Varying a nanobody against a gamma-glutamylcyclotransferase family protein

The target was a gamma-glutamylcyclotransferase family protein from Polyphaga, or possibly one domain of it. Its binding site combined loops with parts of helices.

Target sequence: MINKNLNYIIILLLCEDCFKRAFAMEQNFTNQMASSRHYVFVYGTLKTNEPNHHWFYKNEAGHSNFICNAQTIEKYPLIIATRYNVPFLLHSAGVGHYVKGEIYEVDDIILKDLDELEEHPTFYVREEHFVKCIDGSEKNMKVWIYFIKQFNQKLLNLPMLDHYTNEGEVQFQYVPRYDRNPEYDIKQLILL

Starting nanobody sequence: QVQLVESGGGLVQAGGSLRLSCAASGSTKYLIVMGWYRQAPGKQRELVAAIDILGDTNYADSVKGRFTISRGNAKNTVYLQMNSLSVEDTAVYYCAAAHYLQGFGTLPREDVSYWGQGTQVTVSS

Predicted starting complex, target first:
Amino acid sequence: MINKNLNYIIILLLCEDCFKRAFAMEQNFTNQMASSRHYVFVYGTLKTNEPNHHWFYKNEAGHSNFICNAQTIEKYPLIIATRYNVPFLLHSAGVGHYVKGEIYEVDDIILKDLDELEEHPTFYVREEHFVKCIDGSEKNMKVWIYFIKQFNQKLLNLPMLDHYTNEGEVQFQYVPRYDRNPEYDIKQLILL
Amino acid sequence: QVQLVESGGGLVQAGGSLRLSCAASGSTKYLIVMGWYRQAPGKQRELVAAIDILGDTNYADSVKGRFTISRGNAKNTVYLQMNSLSVEDTAVYYCAAAHYLQGFGTLPREDVSYWGQGTQVTVSS
């Protein structure tokens, strides 16, 4: 009699605890199985035929697809800076130009790889914004955009572009990270 | 592409002054930093002063307080006012320019995109 009642109490406690654990595991499993679709607007070295474009495809576990050529709905400062000719999009809406770029659809795996390349959130910070797809019907799409959010305000006096290309003479070409001198920290020029 | 033409060099007595000018021509839209280097006989070319498009300047320690770099209103011309000249300032002075910003007011030799042909400055005692 006493042992039977104690067994019910133990079973009820185990069942409630098992329910809580099963619910948490189900949420984790559901989250892990659901690969989110993300739209990313790229304006610089990640564009088609640009030096970092391969970041969309180098991880065989991830998926990416080109969607359209696009343009920002608001003006932003697109600048080239540092000895490495790095394009930066400054988070100063209404300044500069409507910036041309490309929209890619990516999964969580590729988005994580892009965040690593851009050093999000300590250097570039991505935010969701609407941009205009300019192929065909010109629909607005909500996309991730990588910005420099806290930057030296003097950078707003540099020449600003409406599009980036890595074409031209060698001295104007982008220098990938593996060709850079590690003693030079470009973040000191760019960040506050 | 871009030509840099120096003027204003010459012979001057110690304690005197000279003003160097450098005019840029050609595809000058993206000259972000301009400055002066000098080379004395038997020595390496060294930075004297630089000024960027933002107005920030940098000077060699040996010229601080005596030399002043400035940019003309059209921004395609840079000037070097040299005061209190000494014999150690005797050198060929080269205008230099770069297309990109490396730091505020900095112009490292390895980043110079264009050089002028140089102008001689001779300081006599």

The target's loops supplied Ile80 to Arg83, Asn152, Leu158, Pro159, Gln171, Phe172 and Tyr184, among others, and its helices supplied Lys154, Leu155, Asn157 and Leu189. Numbering ran sequentially along each chain, without an antibody scheme. All structures and binding outcomes were computed rather than measured. Each step made one substitution in the best design so far, and only improvements were carried forward.

Step 1 was p.Phe104Ile, in the binder's CDR3 loop, and in the model it appeared to leave the binder worse at binding. Phe104 had rested against the target's Asn152, Lys154 and Leu189, whereas the variant could not be placed reliably. The smaller, branched isoleucine probably could not cover the same surface as the ring.

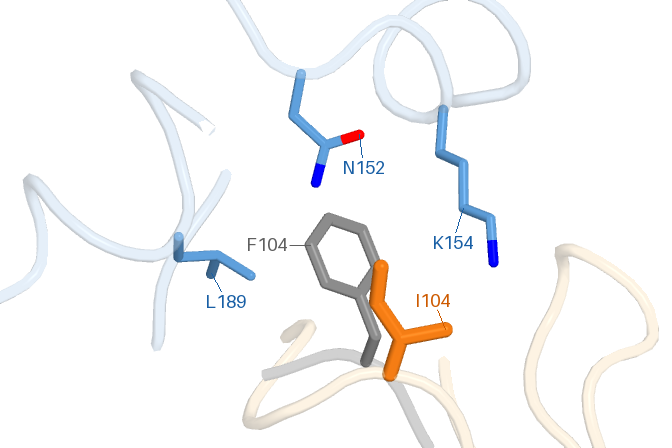
The p.Phe104Ile site, with the old side chain in gray, the new one in orange, and target Asn152, Lys154 and Leu189 in blue. The close-ups each come from a single predicted structure, whose polar contacts are dashed; only those that persist from model to model count as bonds in the text.

Once p.Asp56Arg was introduced into CDR2 in step 2, the nanobody became a weaker predicted binder. Asp56 had formed a salt bridge with target Lys154, and no dependable complex emerged with arginine. Reversing the charge presumably turned attraction into repulsion.

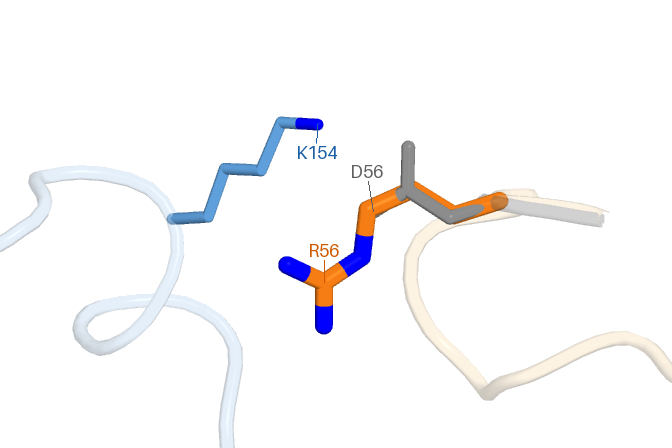
The p.Asp56Arg variant laid onto the earlier design's pose, beside target Lys154.

Following p.Leu101Trp in CDR3, in step 3, the modelled complex showed impaired binding. Leu101 had nestled against target Leu158 and Leu189 while its backbone hydrogen-bonded to that of target Thr82. The variant's placement was uncertain, but the broad indole may have fitted poorly between those leucines.

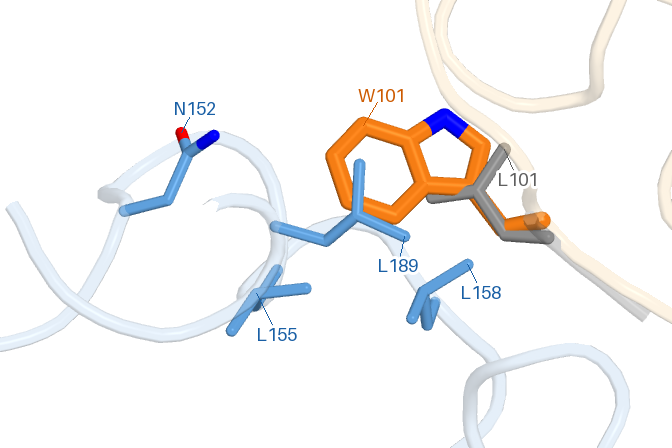
The p.Leu101Trp site with target Asn152, Leu155, Leu158 and Leu189.

Carrying p.Tyr100Gly in CDR3, the binder of step 4 was predicted to attach more firmly. Tyr100 had lain against target Thr82 and Arg83, whereas glycine only grazed target Thr82 and Asn85. A hydrogen bond from binder Gln1, in the framework, to target Glu169 also disappeared. These losses did not explain the gain, though removing the ring may have given the loop room or flexibility to settle. The substitution was kept.

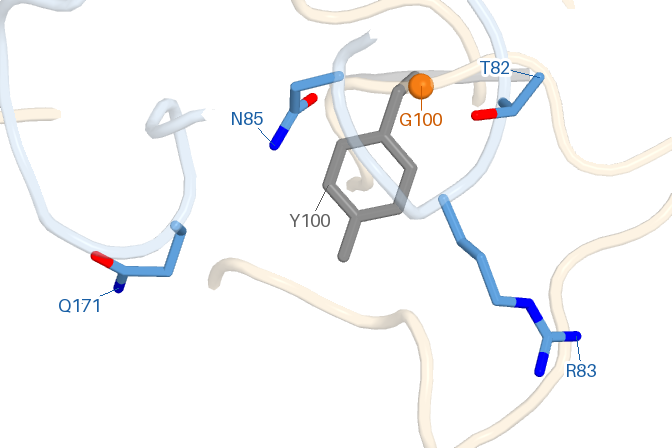
The p.Tyr100Gly site with target Thr82, Arg83, Asn85 and Gln171.

In step 5, the CDR3 variant p.Asp111Trp was expected to bind more weakly than the best design so far. Asp111 had sat against target Arg83 and formed a salt bridge with it. Tryptophan yielded no trustworthy arrangement, plausibly because a bulky neutral ring could not replace that charge pairing.

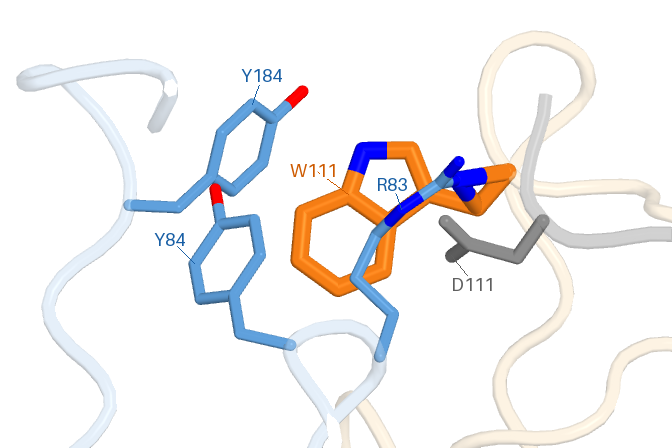
The p.Asp111Trp site with target Arg83, Tyr84 and Tyr184.

For p.Ile53Phe in CDR2, in step 6, predicted binding was about steady. Isoleucine had touched target Pro159, and phenylalanine met target Asn157 and Leu158 instead, while binder Tyr30 picked up Pro159. This looked like an even exchange of packing, and Ile53 stayed.

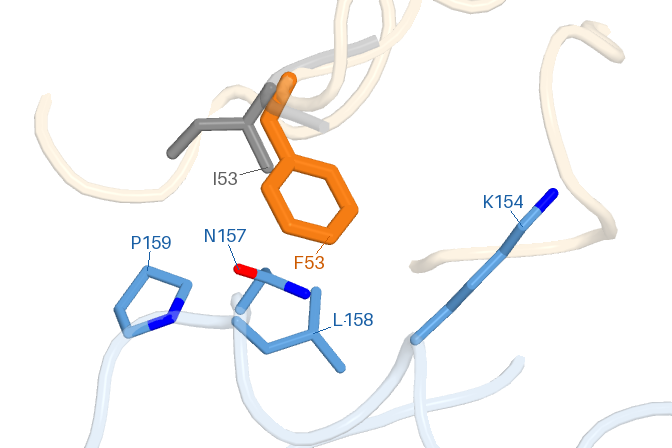
The p.Ile53Phe site with target Lys154, Asn157, Leu158 and Pro159.

Step 7 was p.Gln102Tyr in CDR3, which in the model left the binder far worse at binding. Gln102 had lain along target Arg83 and hydrogen-bonded to its backbone, while its own backbone bonded to target Tyr184. The variant found no convincing position. A rigid phenol probably could not reproduce the geometry of the slender, flexible glutamine.

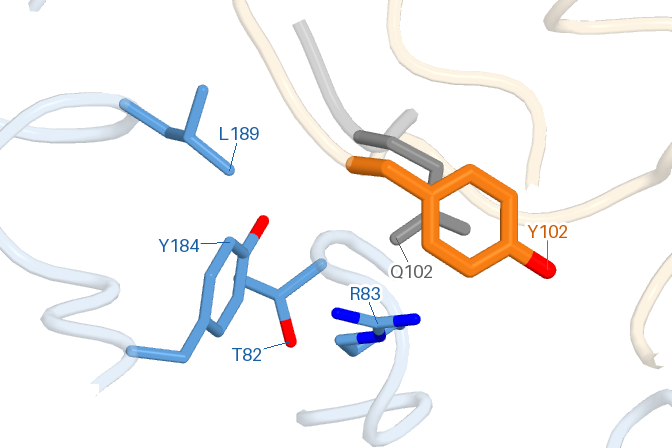
The p.Gln102Tyr site with target Thr82, Arg83, Tyr184 and Leu189.

Once p.Ile32Tyr entered CDR1 in step 8, the nanobody became a tighter predicted binder. Both side chains contacted target Leu158 and Pro159, so no new partner explained the gain. Aromatic rings often stack well on proline, and tyrosine may have covered this nonpolar patch better. Tyr32 was carried forward with Gly100.

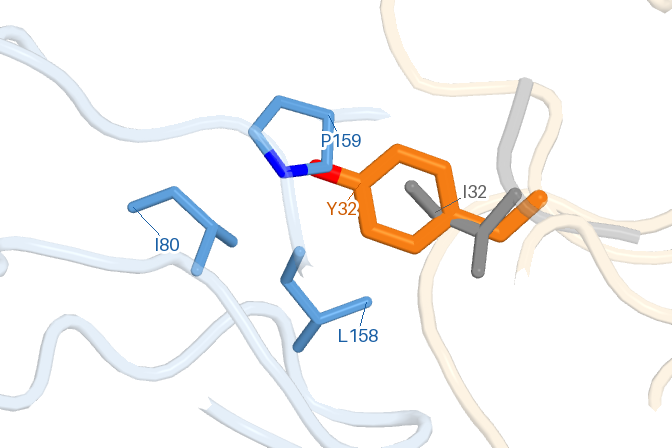
The p.Ile32Tyr site with target Ile80, Leu158 and Pro159.

Following p.Gly103Leu in CDR3, in step 9, computed binding was impaired. Glycine had only brushed target Leu189, and leucine leaned on target Gln188. Binder Tyr32 gained a hydrogen bond to the backbone of target Ile80, as did binder Gln102 to target Arg83 itself, but binder Leu101 lost its backbone bond to target Thr82. The added side chain may have shifted the loop at a cost the new contacts could not repay.

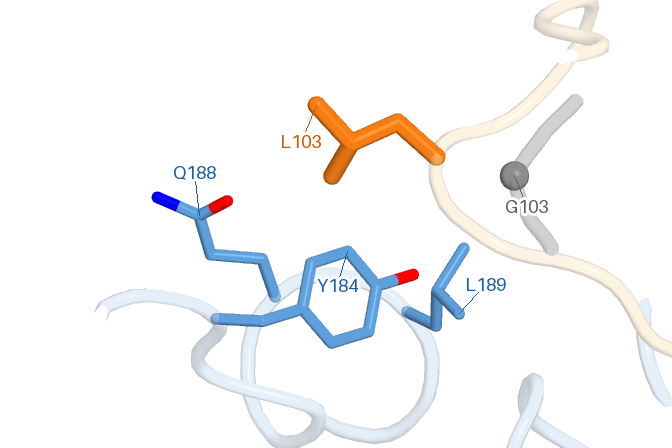
The p.Gly103Leu site with target Tyr184, Gln188 and Leu189.

Carrying p.Leu101Glu, the binder of step 10 was predicted to attach far less firmly. Leucine's contacts with target Thr82, Leu158 and Leu189 gave way to a complex too uncertain to interpret. Burying a carboxylate among leucines would mean shedding water without gaining a countercharge, a likely cause of the drop.

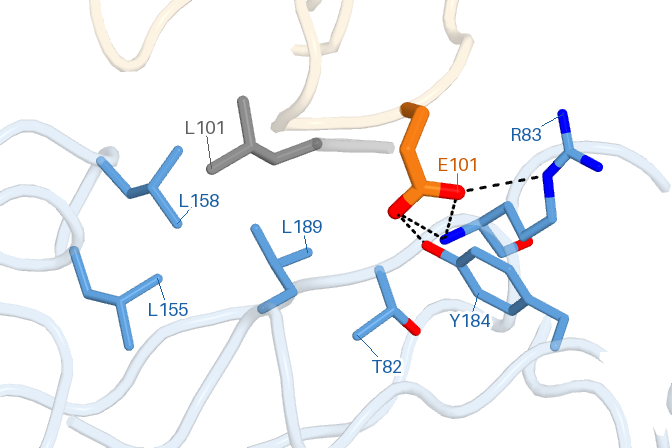
The p.Leu101Glu site with target Thr82, Arg83, Leu155, Leu158, Tyr184 and Leu189.

In step 11, the p.Leu101Val variant was expected to bind more weakly than the best design so far. Valine preserved the backbone bond to target Thr82 but lost the packing against target Leu158 and Leu189. Binder Gln102 also lost its bond to target Tyr184, and binder Phe104 its contact with Leu189. Valine, although nonpolar, seemed too short for this patch.

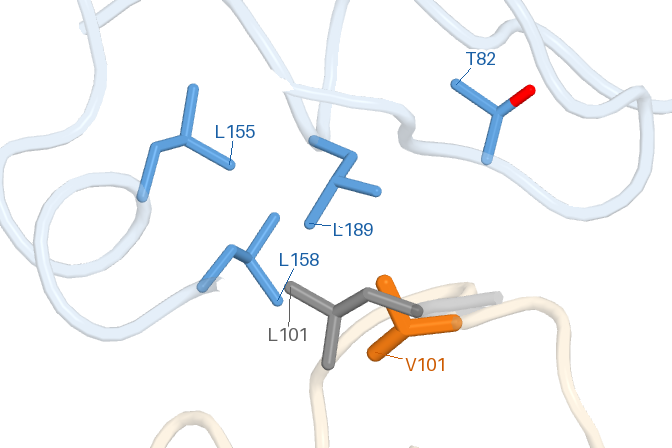
The p.Leu101Val site with target Thr82, Leu155, Leu158 and Leu189.

For p.Leu101Tyr, in step 12, predicted binding was roughly unchanged. Tyrosine retained the backbone bond to target Thr82 and the packing against target Leu158 and Leu189, suggesting that a single ring could stand in for leucine. Binder Tyr32 traded target Leu158 for Phe172, and the backbones of binder Gln1 and Gln102 lost their bonds to target Glu169 and Tyr184, respectively. Leu101 remained.

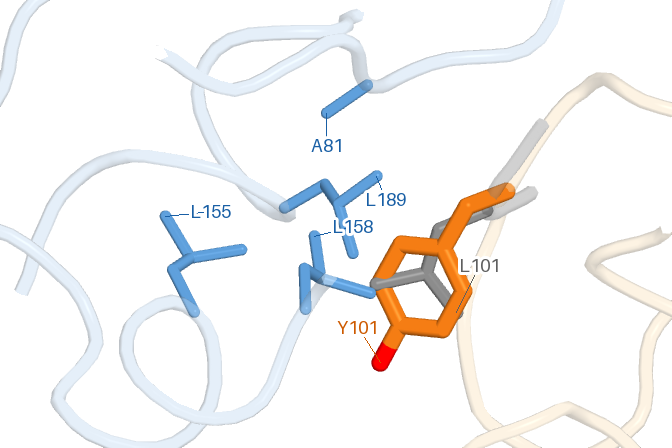
The p.Leu101Tyr site with target Ala81, Leu155, Leu158 and Leu189.

Step 13 was p.Leu101Gln, and in the model it appeared to make the binder far worse at binding. No reliable structure replaced the one in which leucine met target Leu158 and Leu189. Because glutamine is neutral, the result suggested that a polar group in place of leucine's hydrocarbon tip was costly even without a charge.

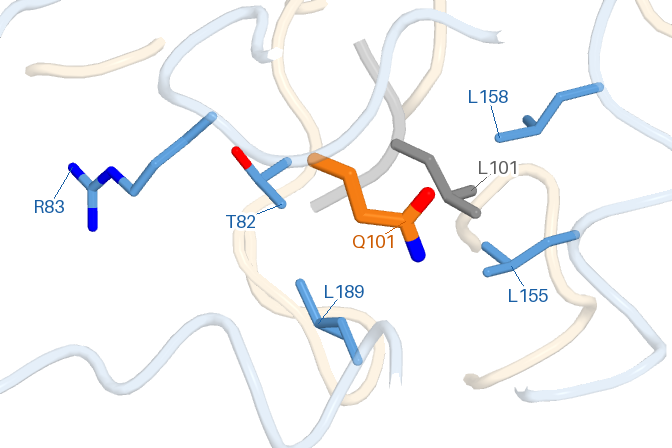
The p.Leu101Gln site with target Thr82, Arg83, Leu155, Leu158 and Leu189.

Once p.Leu101Pro was introduced in step 14, the nanobody became a far weaker predicted binder, with no well-defined position on the target. Proline lacks a backbone amide hydrogen and restricts the chain, so it may have disrupted the pairing with target Thr82 while also falling short of the target's leucines.

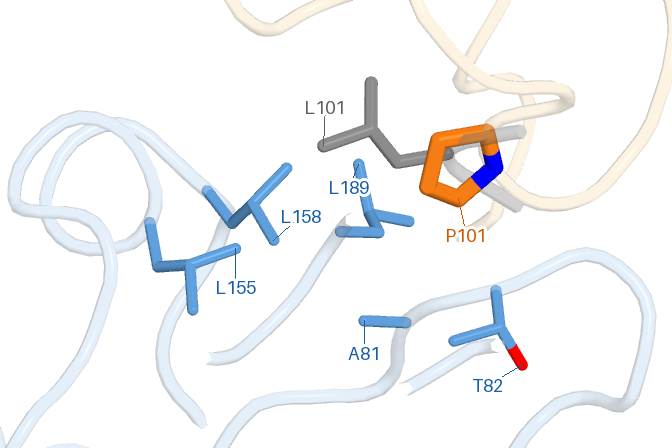
The p.Leu101Pro site with target Ala81, Thr82, Leu155, Leu158 and Leu189.

Following p.Tyr32Leu in CDR1, in step 15, the modelled complex showed poorer binding. Leucine kept tyrosine's contact with target Leu158 but lost Pro159, which binder Lys29 and Tyr30 now touched. Binder Leu54 came away from target Asn157 and Leu158, and binder Gln1 lost its backbone bond to target Glu169. Together with step 8, this suggested that a ring suited position 32 better than a branched aliphatic chain.

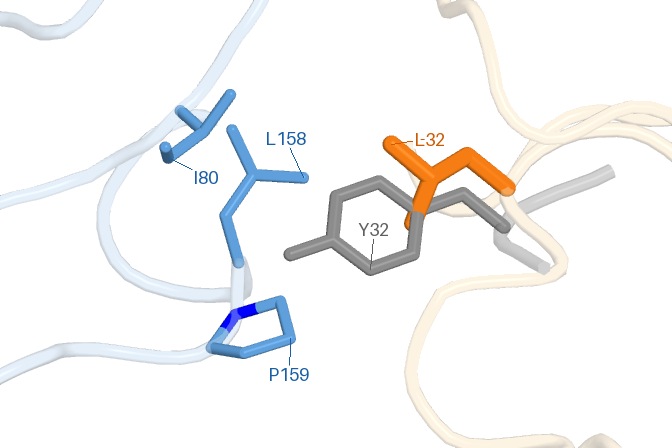
The p.Tyr32Leu site with target Ile80, Leu158 and Pro159.

Carrying p.Ser113Asp in CDR3, the binder of step 16 was predicted to attach far more firmly. Serine had touched target Gln171, whereas aspartate formed a salt bridge with target Arg83, also the partner of binder Asp111. Binder Tyr32 gained a hydrogen bond to the backbone of target Ile80. The backbone of binder Leu101 switched from target Thr82 to Ala81 and also bonded to target Tyr184. The added charge pairing probably drove the gain, helped by this reseating, and Asp113 was kept.

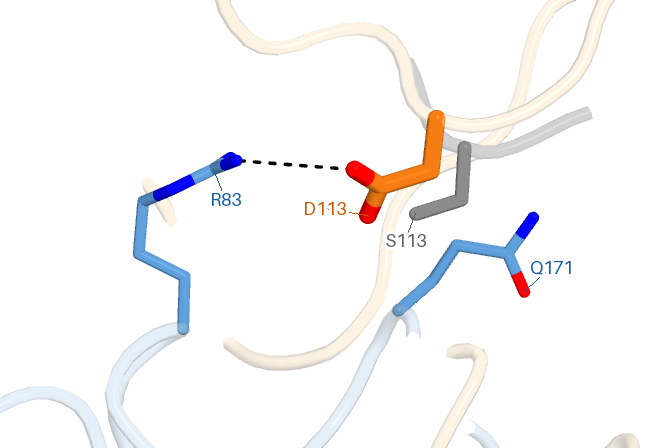
The p.Ser113Asp site with target Arg83 and Gln171.

In step 17, p.Leu101Trp was tried on this updated design, and the variant was expected to bind far more weakly. Tryptophan lay against target Leu155 and Leu158 instead of Leu158 and Leu189, and its backbone bonded to target Thr82 instead of Ala81 and Tyr184. Binder Gln102 lost its bond to target Arg83, binder Phe104 left target Asn152, and binder Tyr30 moved from target Ile80 to Leu161. The indole seemed to fit only by displacing its neighbours.

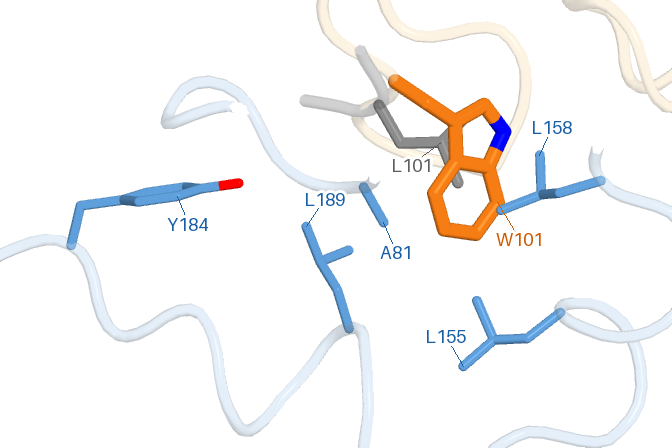
The p.Leu101Trp site with target Ala81, Leu155, Leu158, Tyr184 and Leu189.

The best design overall was p.Ile32Tyr/p.Tyr100Gly/p.Ser113Asp, from step 16. Its interface was modelled with confidence, and its predicted binding was far better than that of the start.

Final sequence: QVQLVESGGGLVQAGGSLRLSCAASGSTKYLYVMGWYRQAPGKQRELVAAIDILGDTNYADSVKGRFTISRGNAKNTVYLQMNSLSVEDTAVYYCAAAHGLQGFGTLPREDVDYWGQGTQVTVSS

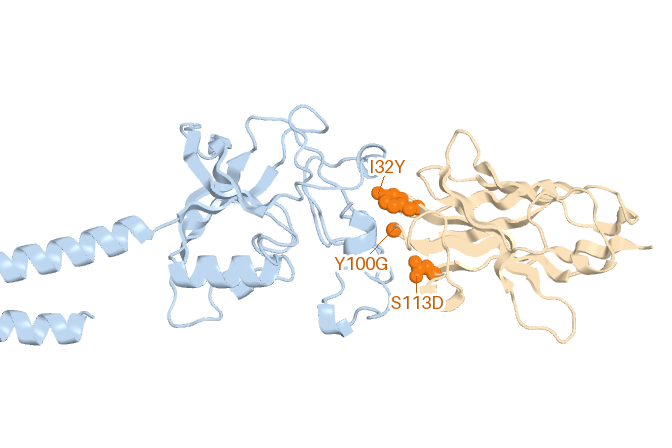
The whole final complex, with the target in pale blue, the binder in pale orange and the changes p.Ile32Tyr/p.Tyr100Gly/p.Ser113Asp as orange spheres.

The predictions favored a binder that met the target's positive charges with acids: Asp111 and Asp113 at target Arg83, and Asp56 at target Lys154. They also favored binder Gln102 hydrogen-bonding to that arginine. The nonpolar surface called for matching shapes, with binder Tyr32 over target Leu158 and Pro159, binder Phe104 against target Asn152, Lys154 and Leu189, and leucine or tyrosine at binder position 101, reaching the target's leucines while pairing backbones. Glycine was preferred to the larger residues tried at binder positions 100 and 103, and position 53 accepted isoleucine or phenylalanine. The changes to avoid, by these predictions, were a positive charge at 56, bulky rings at 102 or 111, aliphatic replacements for the rings at 32 or 104, and valine, tryptophan, glutamate, glutamine or proline at 101.